Minibinder design against a Chloroflexota SRPBCC family protein

The starting design is a 66-residue minibinder that lays two helices against a largely hydrophobic, helical stretch of an SRPBCC family protein from Chloroflexota.

Target sequence: MPEIIVSQTINRPVFDVFPMFTQVEKLEQWQPDLQAAHQTDDRLRVGVMVTYVRNTRALGWQLDLNADIVDYVPNRLIGYKGIIGRFPTSGRIEFESSGSSTTVTEIINVRMGFLFGLFSPLVKRALTRRTQNALNNLKMMME

Starting design: SDEEAAYRQAIMNAGAEVLREFFGYDGPISIVYVDGDVIVTIDTDDEEVRSAAREIAERNKNEFNQ

In silico complex, binder last:
């Protein structure tokens, strides 16, 4: 089961960074390929469900994330459990404030099963690259 | 045997799905096992996708030849 861990330090206070992950309109500004997003409540908390619809890099192919928020601590932690495409997934986003800077760490686990498990290292590298690129985009946009 | 051929086909199908689900490739995919080799044929200039296809071929080949 691949586990992806990526982080980025953004030279903005956590009050500026955390909303970029919790507000749909802001997610659309920095997440590549995000076409639409929906939350069952505009205030994220445990029990809120989210759906993110993404065009893949190949000509509009869509990859849906459907997730429940299972941990939520404002300005510190977002935890979710859901499905990316057909694959059960869990993840967490941790925010560490250091004065005027914020370090964001994303941890993602994807359950692939036996047949797909042969390709776990390839999937891990692909997801790591995409998640890191997204965080790098956010850093560049906010700085 | 028929069981081995079915297993190989399932693994090759999973490889194709990895290209679609994690690399977003929407074009034609052919994966065949011939004479101990696995050949993945795709139609793209995207080097990330082409590199993934080569790795899928190698992983299939290693699995089928052991």
């Amino acid at each position: 089961m691949p586990e992806i861990i990526v982080s980025q330090t953004i030279n903005r206070p956590v009050f500026d960074v955390f909303p970029m992950f919790t507000q749909v309109e802001k997610l659309e500004q920095w997440q590549p390929d995000l076409q639409a997003a929906h939350q069952t409540d505009d205030r994220l908390r445990v029990g809120v469900m989210v759906t993110y619809v993404r065009n893949t890099r190949a000509l509009g192919w869509q990859l849906d994330l459907n997730a429940d928020i299972v941990d939520y601590v404002p300005n510190r932690l977002i935890g979710y459990k859901g499905i990316i495409g057909r694959f059960p997934t869990s993840g967490r986003i941790e925010f560490e404030s250091s004065g005027s800077s914020t370090t964001v760490t994303e941890i993602i686990n994807v359950r692939m099963g036996f047949l797909f498990g042969l390709f776990s290292p390839l999937v891990k590298r692909a997801l790591t690259r995409r998640t890191q690129n997204a965080l790098n985009n956010l850093k560049m946009m906010m700085e | 045997s028929d069981e081995e051929a079915a297993y190989r086909q399932a693994i090759m199908n999973a490889g194709a799905e990895v290209l679609r689900e994690f690399f977003g490739y929407d074009g034609p995919i052919s994966i065949v096992y011939v004479d101990g080799d696995v050949i993945v044929t795709i139609d793209t200039d995207d080097e990330e996708v082409r590199s993934a296809a080569r790795e899928i071929a190698e992983r299939n080949k290693n699995e089928f030849n052991q």

Binder helix 1 runs from target Phe114, Leu115 and Phe116 to target Phe87, Val123 and Leu127, which surround binder Phe22. Helix 2 covers target Leu118, Phe119 and Leu122 and reaches target Arg125 and Arg129. All structures and outcomes here are computed, not measured, and each effect comes from comparing predicted interfaces. Every change is made to the binder, using the best design so far, called the template.

Tyr7→His, early in helix 1, ranks about level with the starting design, which remains the template. The tyrosine rests on target Phe114, whereas histidine only grazes target Phe114 and Leu115. This suggests that the aromatic contact contributes little.

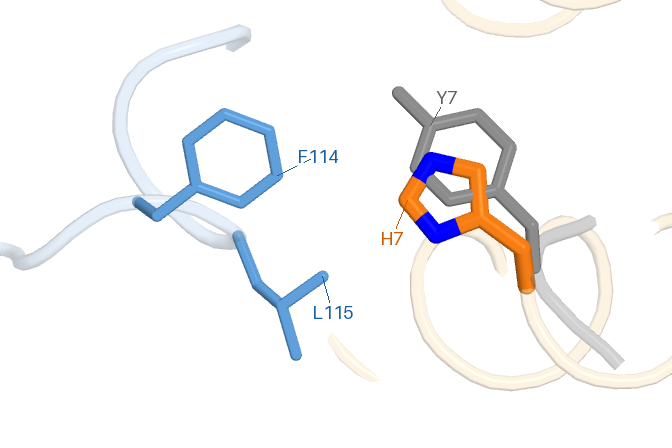
Tyr7→His beside target Phe114 and Leu115, with the old side chain gray, the new one orange and target residues blue. Only one of the repeated predictions is pictured each time, with dashes for its possible hydrogen bonds; the description keeps to bonds found in a majority of the models.

Asp26→Trp in a loop, together with Ala52→Tyr in helix 2, underperforms the template in silico. The aspartate lies against target Trp61, but the larger tryptophan merely brushes target Arg54 and Leu59. Position 52 trades target Leu122 for Ala126. Either change could be responsible, and neither is kept.

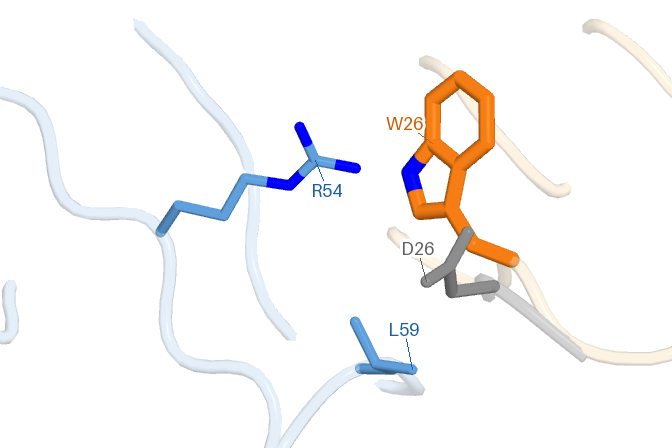
Asp26→Trp near target Arg54 and Leu59, with the old binder laid onto the new pose.

Ile11→Val in helix 1 and Arg59→Ile in helix 2 are together predicted to bind better. Binder Val11 keeps target Leu115 and adds Leu118. Binder Ile59 stays on target Leu118 and Phe119, giving up the arginine's hydrogen bond to the Leu118 backbone and its contact with target Pro121. It also removes a positive charge close to target Arg125. Relief of that repulsion plausibly helps, though the two changes are not tested separately. Both enter the template.

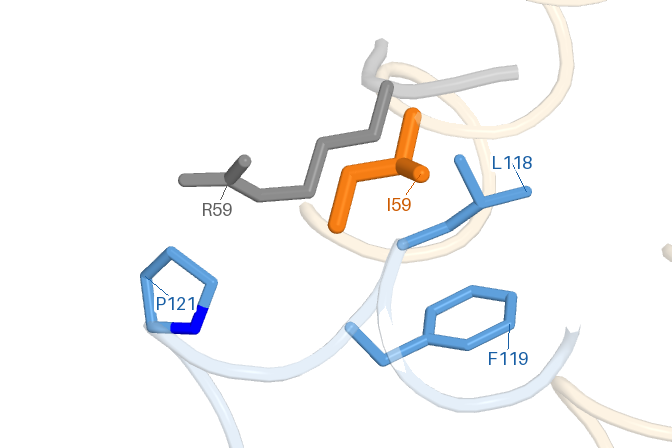
Arg59→Ile with target Leu118, Phe119 and Pro121.

With Phe23→Tyr at the end of helix 1 and Ile56→Val in helix 2, the design scores above the template. The tyrosine retains target Leu122 and Ala126 and adds a hydrogen bond to the Leu122 backbone. The shorter valine leaves target Leu122 but holds Phe119, which binder Ala14 now also reaches. The gain belongs to the pair, and both are carried forward.

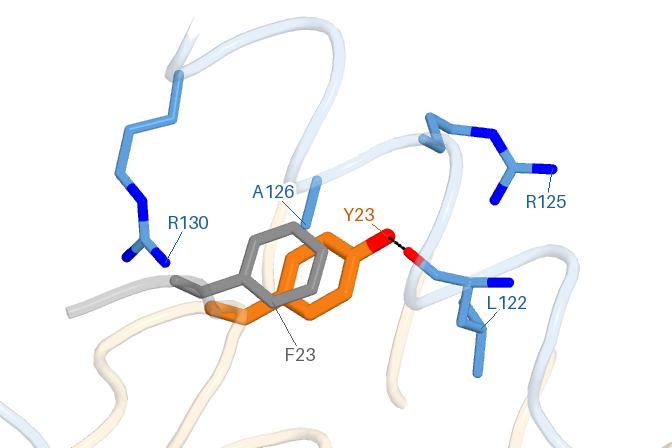
Phe23→Tyr with target Leu122, Arg125, Ala126 and Arg130.

Ala14→Leu, in the middle of helix 1, is computed to be unfavorable. Leucine meets the same target residues as alanine, Leu115, Phe116 and Phe119, but binder Tyr7, Ala10 and Phe22 lose target Phe114, Leu115 and Met112, respectively. The extra bulk probably keeps the helix from seating closely, and alanine stays.

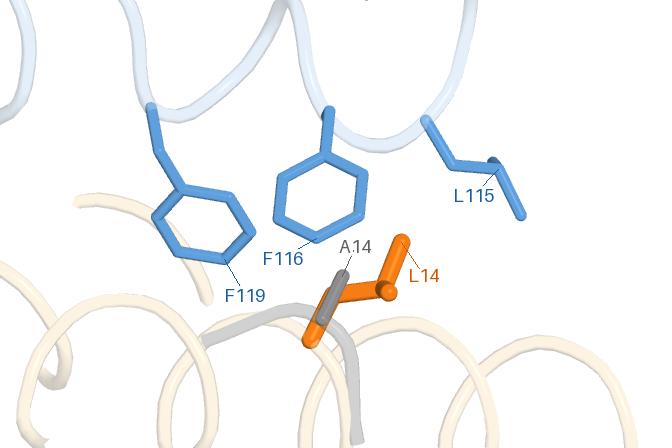
Ala14→Leu against target Leu115, Phe116 and Phe119.

Combining Val18→Ile and Tyr23→Phe in helix 1 leaves the ranking about the same. Isoleucine adds target Phe116 to the valine's Phe119 and Val123, while phenylalanine gives up the hydrogen bond to target Leu122. The effects may be small or may cancel, and the template is unchanged.

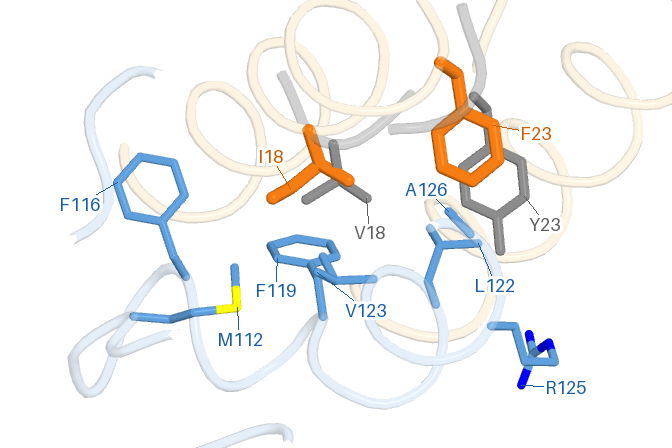
Val18→Ile and Tyr23→Phe among target Phe116, Phe119, Leu122, Val123 and Ala126.

Val18→Tyr on its own ranks far lower than the template. The ring touches target Leu122 as well as Phe119 and Val123, but binder Ala14 comes away from target Phe116 and Phe119, and binder Ala10 from target Leu115. Tyrosine appears too large for this hydrophobic spot, making its contacts at its neighbors' expense.

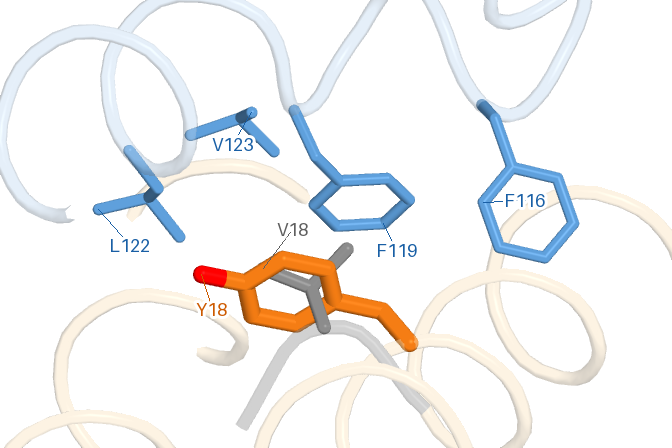
Val18→Tyr with target Phe116, Phe119, Leu122 and Val123.

Glu21→Ile in helix 1, paired with Val56→Ile in helix 2, scores on a par with the template. The glutamate only skims target Leu63 and Arg130, and its replacement sits just as loosely near target Trp61, Leu63, Arg86 and Phe87. Binder Ile56 regains target Leu122 without evident benefit, so neither change is adopted.

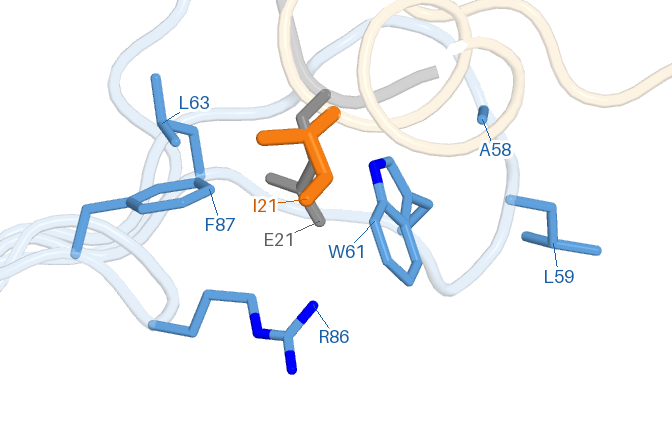
Glu21→Ile near target Trp61, Leu63, Arg86 and Phe87.

Glu17→Ile, in helix 1, is computed to be roughly neutral and is not kept. Isoleucine preserves the packing against target Arg86 and Phe116 but cannot form the glutamate's salt bridge to that arginine. Binder Glu21 takes over the pairing, which may offset the loss.

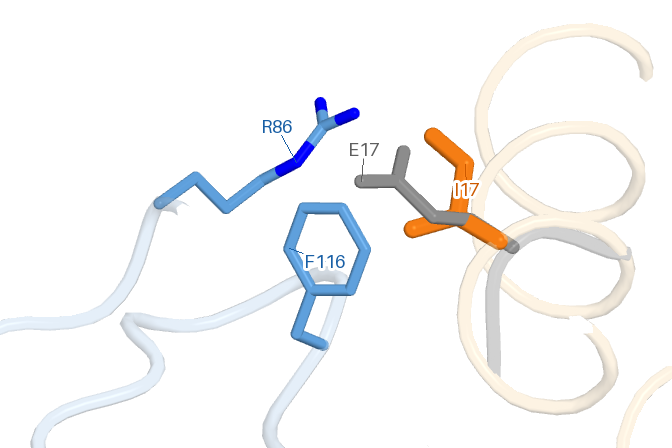
Glu17→Ile beside target Arg86 and Phe116.

A design with Gly15→Ser in helix 1 and Tyr25→Leu in the following loop is predicted to bind far worse. Serine presses on target Phe119, which glycine hardly reaches. The pose shifts, parting binder Ala10 from target Leu115 and binder Phe22 from target Met112. There may be no room for a side chain at position 15. Position 25 has no consistent target contact in either form, but its change could affect the binder's own fold.

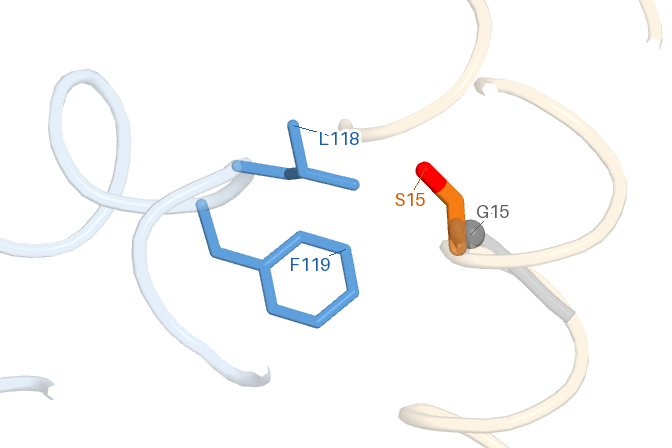
Gly15→Ser by target Leu118 and Phe119, with the old binder superimposed on the new pose.

Ala10→Thr with Glu17→Val, both in helix 1, makes little difference in silico, and the template stands. Threonine keeps the alanine's contact with target Leu115, and valine stays against target Arg86 and Phe116. Binder Glu21 again picks up the salt bridge, so position 17 seems tolerant, at least with another acid nearby.

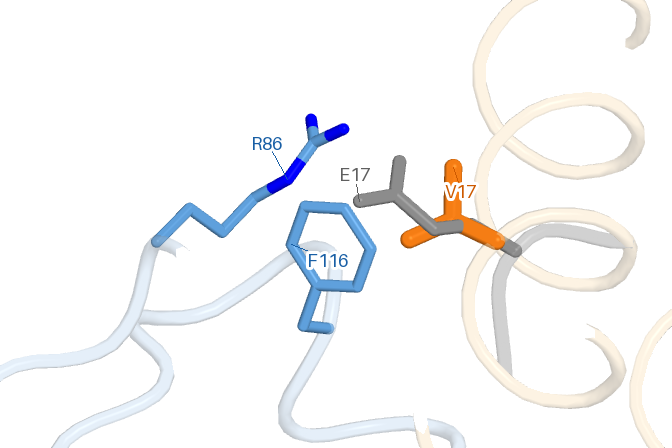
Glu17→Val beside target Arg86 and Phe116.

Gly24→Pro, in the loop after helix 1, ranks alongside the template and is not retained. Glycine lightly touches target Thr56 and Arg57, and proline just grazes the latter. The loop apparently accepts the stiffer residue but gains no real packing from it.

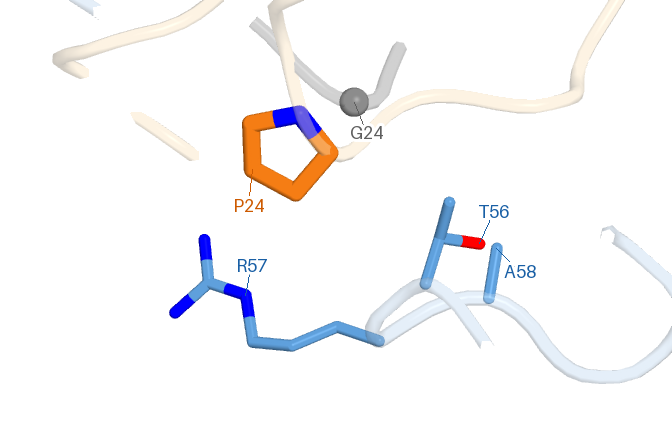
Gly24→Pro near target Thr56, Arg57 and Ala58.

The single change Glu21→Thr outperforms the template in silico. Where glutamate makes only glancing contacts, threonine settles on target Ile84 and Phe87, both in strands, and binder Phe22 gains Ile84 too. A short, uncharged side chain seems to fit this nonpolar patch in a way that the larger isoleucine tried earlier does not. Thr21 joins the template.

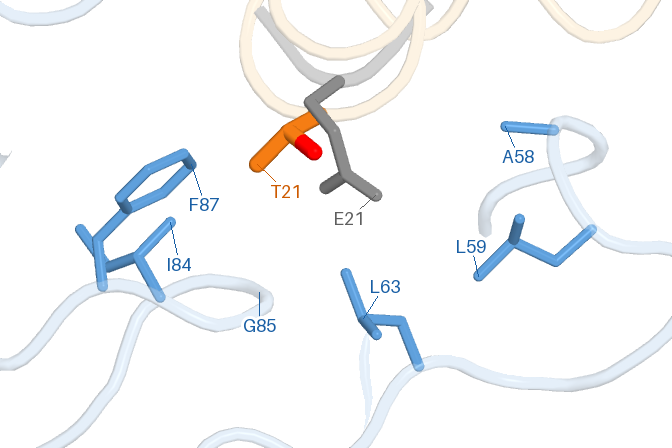
Glu21→Thr with target Leu63, Ile84, Gly85 and Phe87.

Phe22→Ile and Tyr23→Met, at the end of helix 1, together score below the new template. Isoleucine keeps target Phe87, Val123 and Leu127 and makes a backbone hydrogen bond to target Arg130, but loses target Ile84 and Met112. Methionine holds target Ala126 while losing both the packing and the hydrogen bond at target Leu122. The aromatic pair probably fills this region more completely.

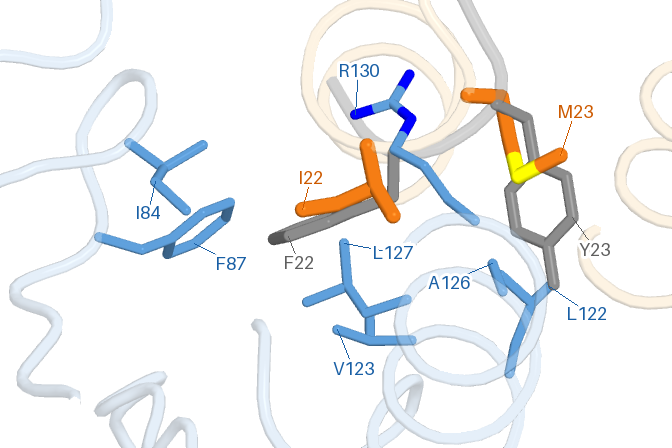
Phe22→Ile and Tyr23→Met among target Ile84, Phe87, Leu122, Val123, Ala126 and Leu127.

Val18→Ile and Tyr23→Phe, now made on the Thr21 template, again rank about even and are left out. As before, binder Ile18 gains target Phe116 and the hydrogen bond to target Leu122 disappears. Binder Phe22 also slips off target Ile84, so that contact alone does not seem decisive.

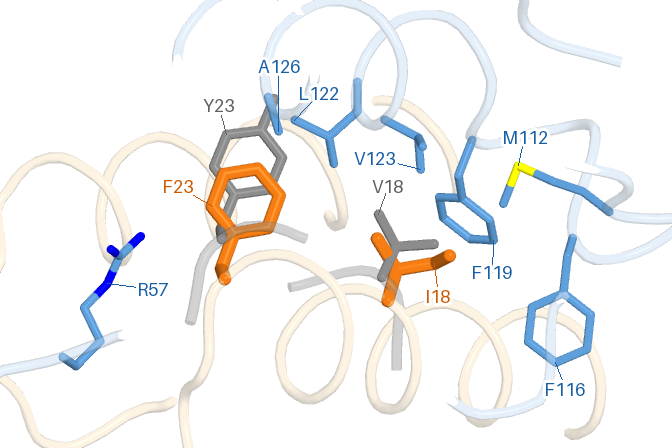
Val18→Ile and Tyr23→Phe with target Met112, Phe116, Phe119, Leu122 and Val123.

Gly15→Val plus Phe22→Tyr, both in helix 1, is computed to be strongly unfavorable. Valine lodges against target Phe119, and binder Val11 loses target Leu115 and Leu118. Tyrosine brings a hydroxyl into nonpolar surroundings and loses target Ile84 and Met112, though its backbone bonds to target Arg130. Crowding at position 15 would agree with the serine design, but neither design isolates it.

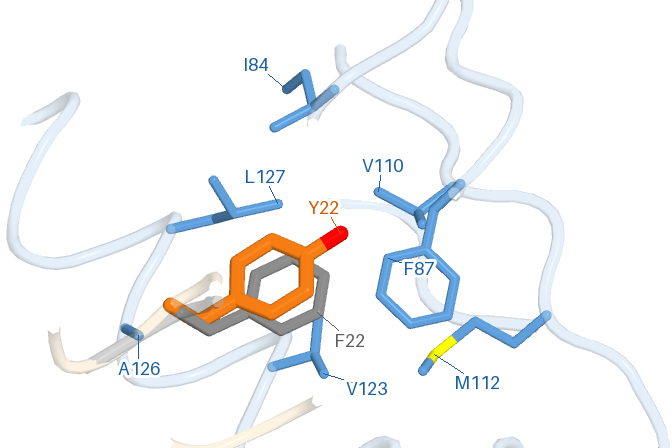
Phe22→Tyr among target Ile84, Phe87, Met112, Val123 and Leu127.

Pairing Ala14→Leu in helix 1 with Gly24→Ile in the loop puts the design far below the template in the ranking. Leucine again finds no new partner. Isoleucine reaches target Arg130, where glycine only brushed target Ala58, but binder Glu17 stops packing against target Arg86 and binder Phe22 loses target Met112. The drop is larger than for Leu14 alone on the earlier template, hinting that Ile24 adds its own cost.

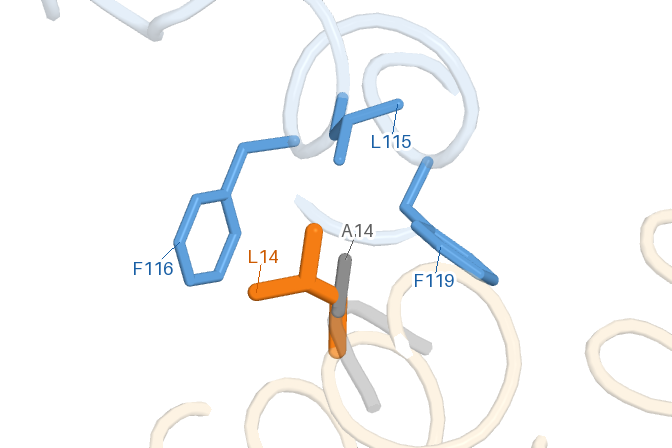
Ala14→Leu with target Leu115, Phe116 and Phe119.

Thr21→Ile with Phe22→Leu, neighbors in helix 1, underperforms by a wide margin in silico. Position 21 moves from target Ile84 and Phe87 to target Trp61 and Leu63. Leucine retains target Val123 and Leu127 but lets go of Ile84, Phe87 and Met112. Both positions thus leave the target's strand patch, a likely reason for the decline.

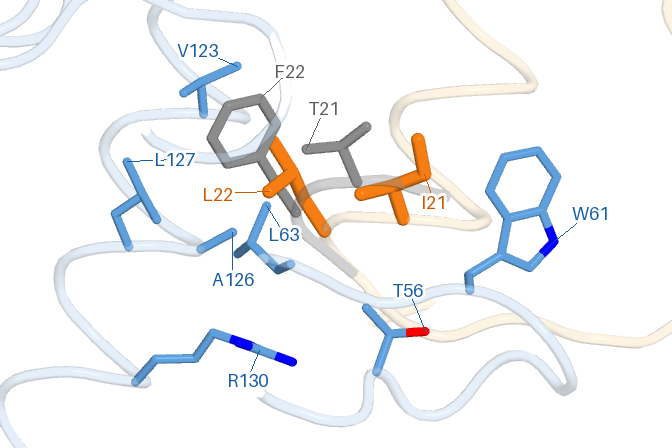
Thr21→Ile and Phe22→Leu with target Trp61, Leu63, Val123 and Leu127.

The best design overall carries Ile11→Val, Glu21→Thr, Phe23→Tyr, Ile56→Val and Arg59→Ile. It ranks far higher than the starting design, and its interface is predicted with confidence.

Final design: SDEEAAYRQAVMNAGAEVLRTFYGYDGPISIVYVDGDVIVTIDTDDEEVRSAAREVAEINKNEFNQ

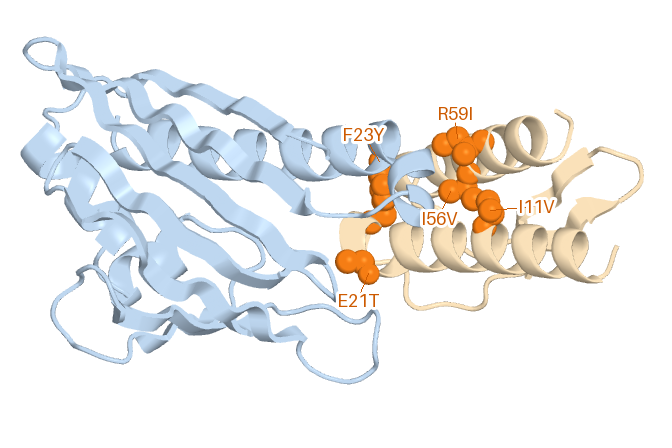
The whole final complex, with the target pale blue, the binder pale orange and side chains that differ from the start as orange spheres.

Against this target, the predictions favor a close-lying first helix with small side chains facing target Leu115, Phe116 and Phe119. That means alanine at binder position 14, probably glycine at 15, and compact aliphatic residues at 11 and 18. Further along, they favor threonine at 21 on target Ile84 and Phe87, and phenylalanine at 22 spanning that strand patch and target Val123 and Leu127. An aromatic ring suits position 23, where the tyrosine hydrogen bond appears dispensable.

On helix 2, the predictions favor aliphatic residues at binder positions 56 and 59 over target Leu118, Phe119 and Leu122. Binder Glu17, Glu48 and Glu55 pair with target Arg86, Arg129 and Arg125, respectively, although the last two glutamates are never varied. Binder positions 7, 10 and 17 tolerate the substitutions tried. The features to avoid are added bulk at 14 and a large ring at 18 and, on the evidence of paired changes, a side chain at 15, replacement of Phe22, large aromatics at 26 and 52 together, and a positive charge next to target Arg125.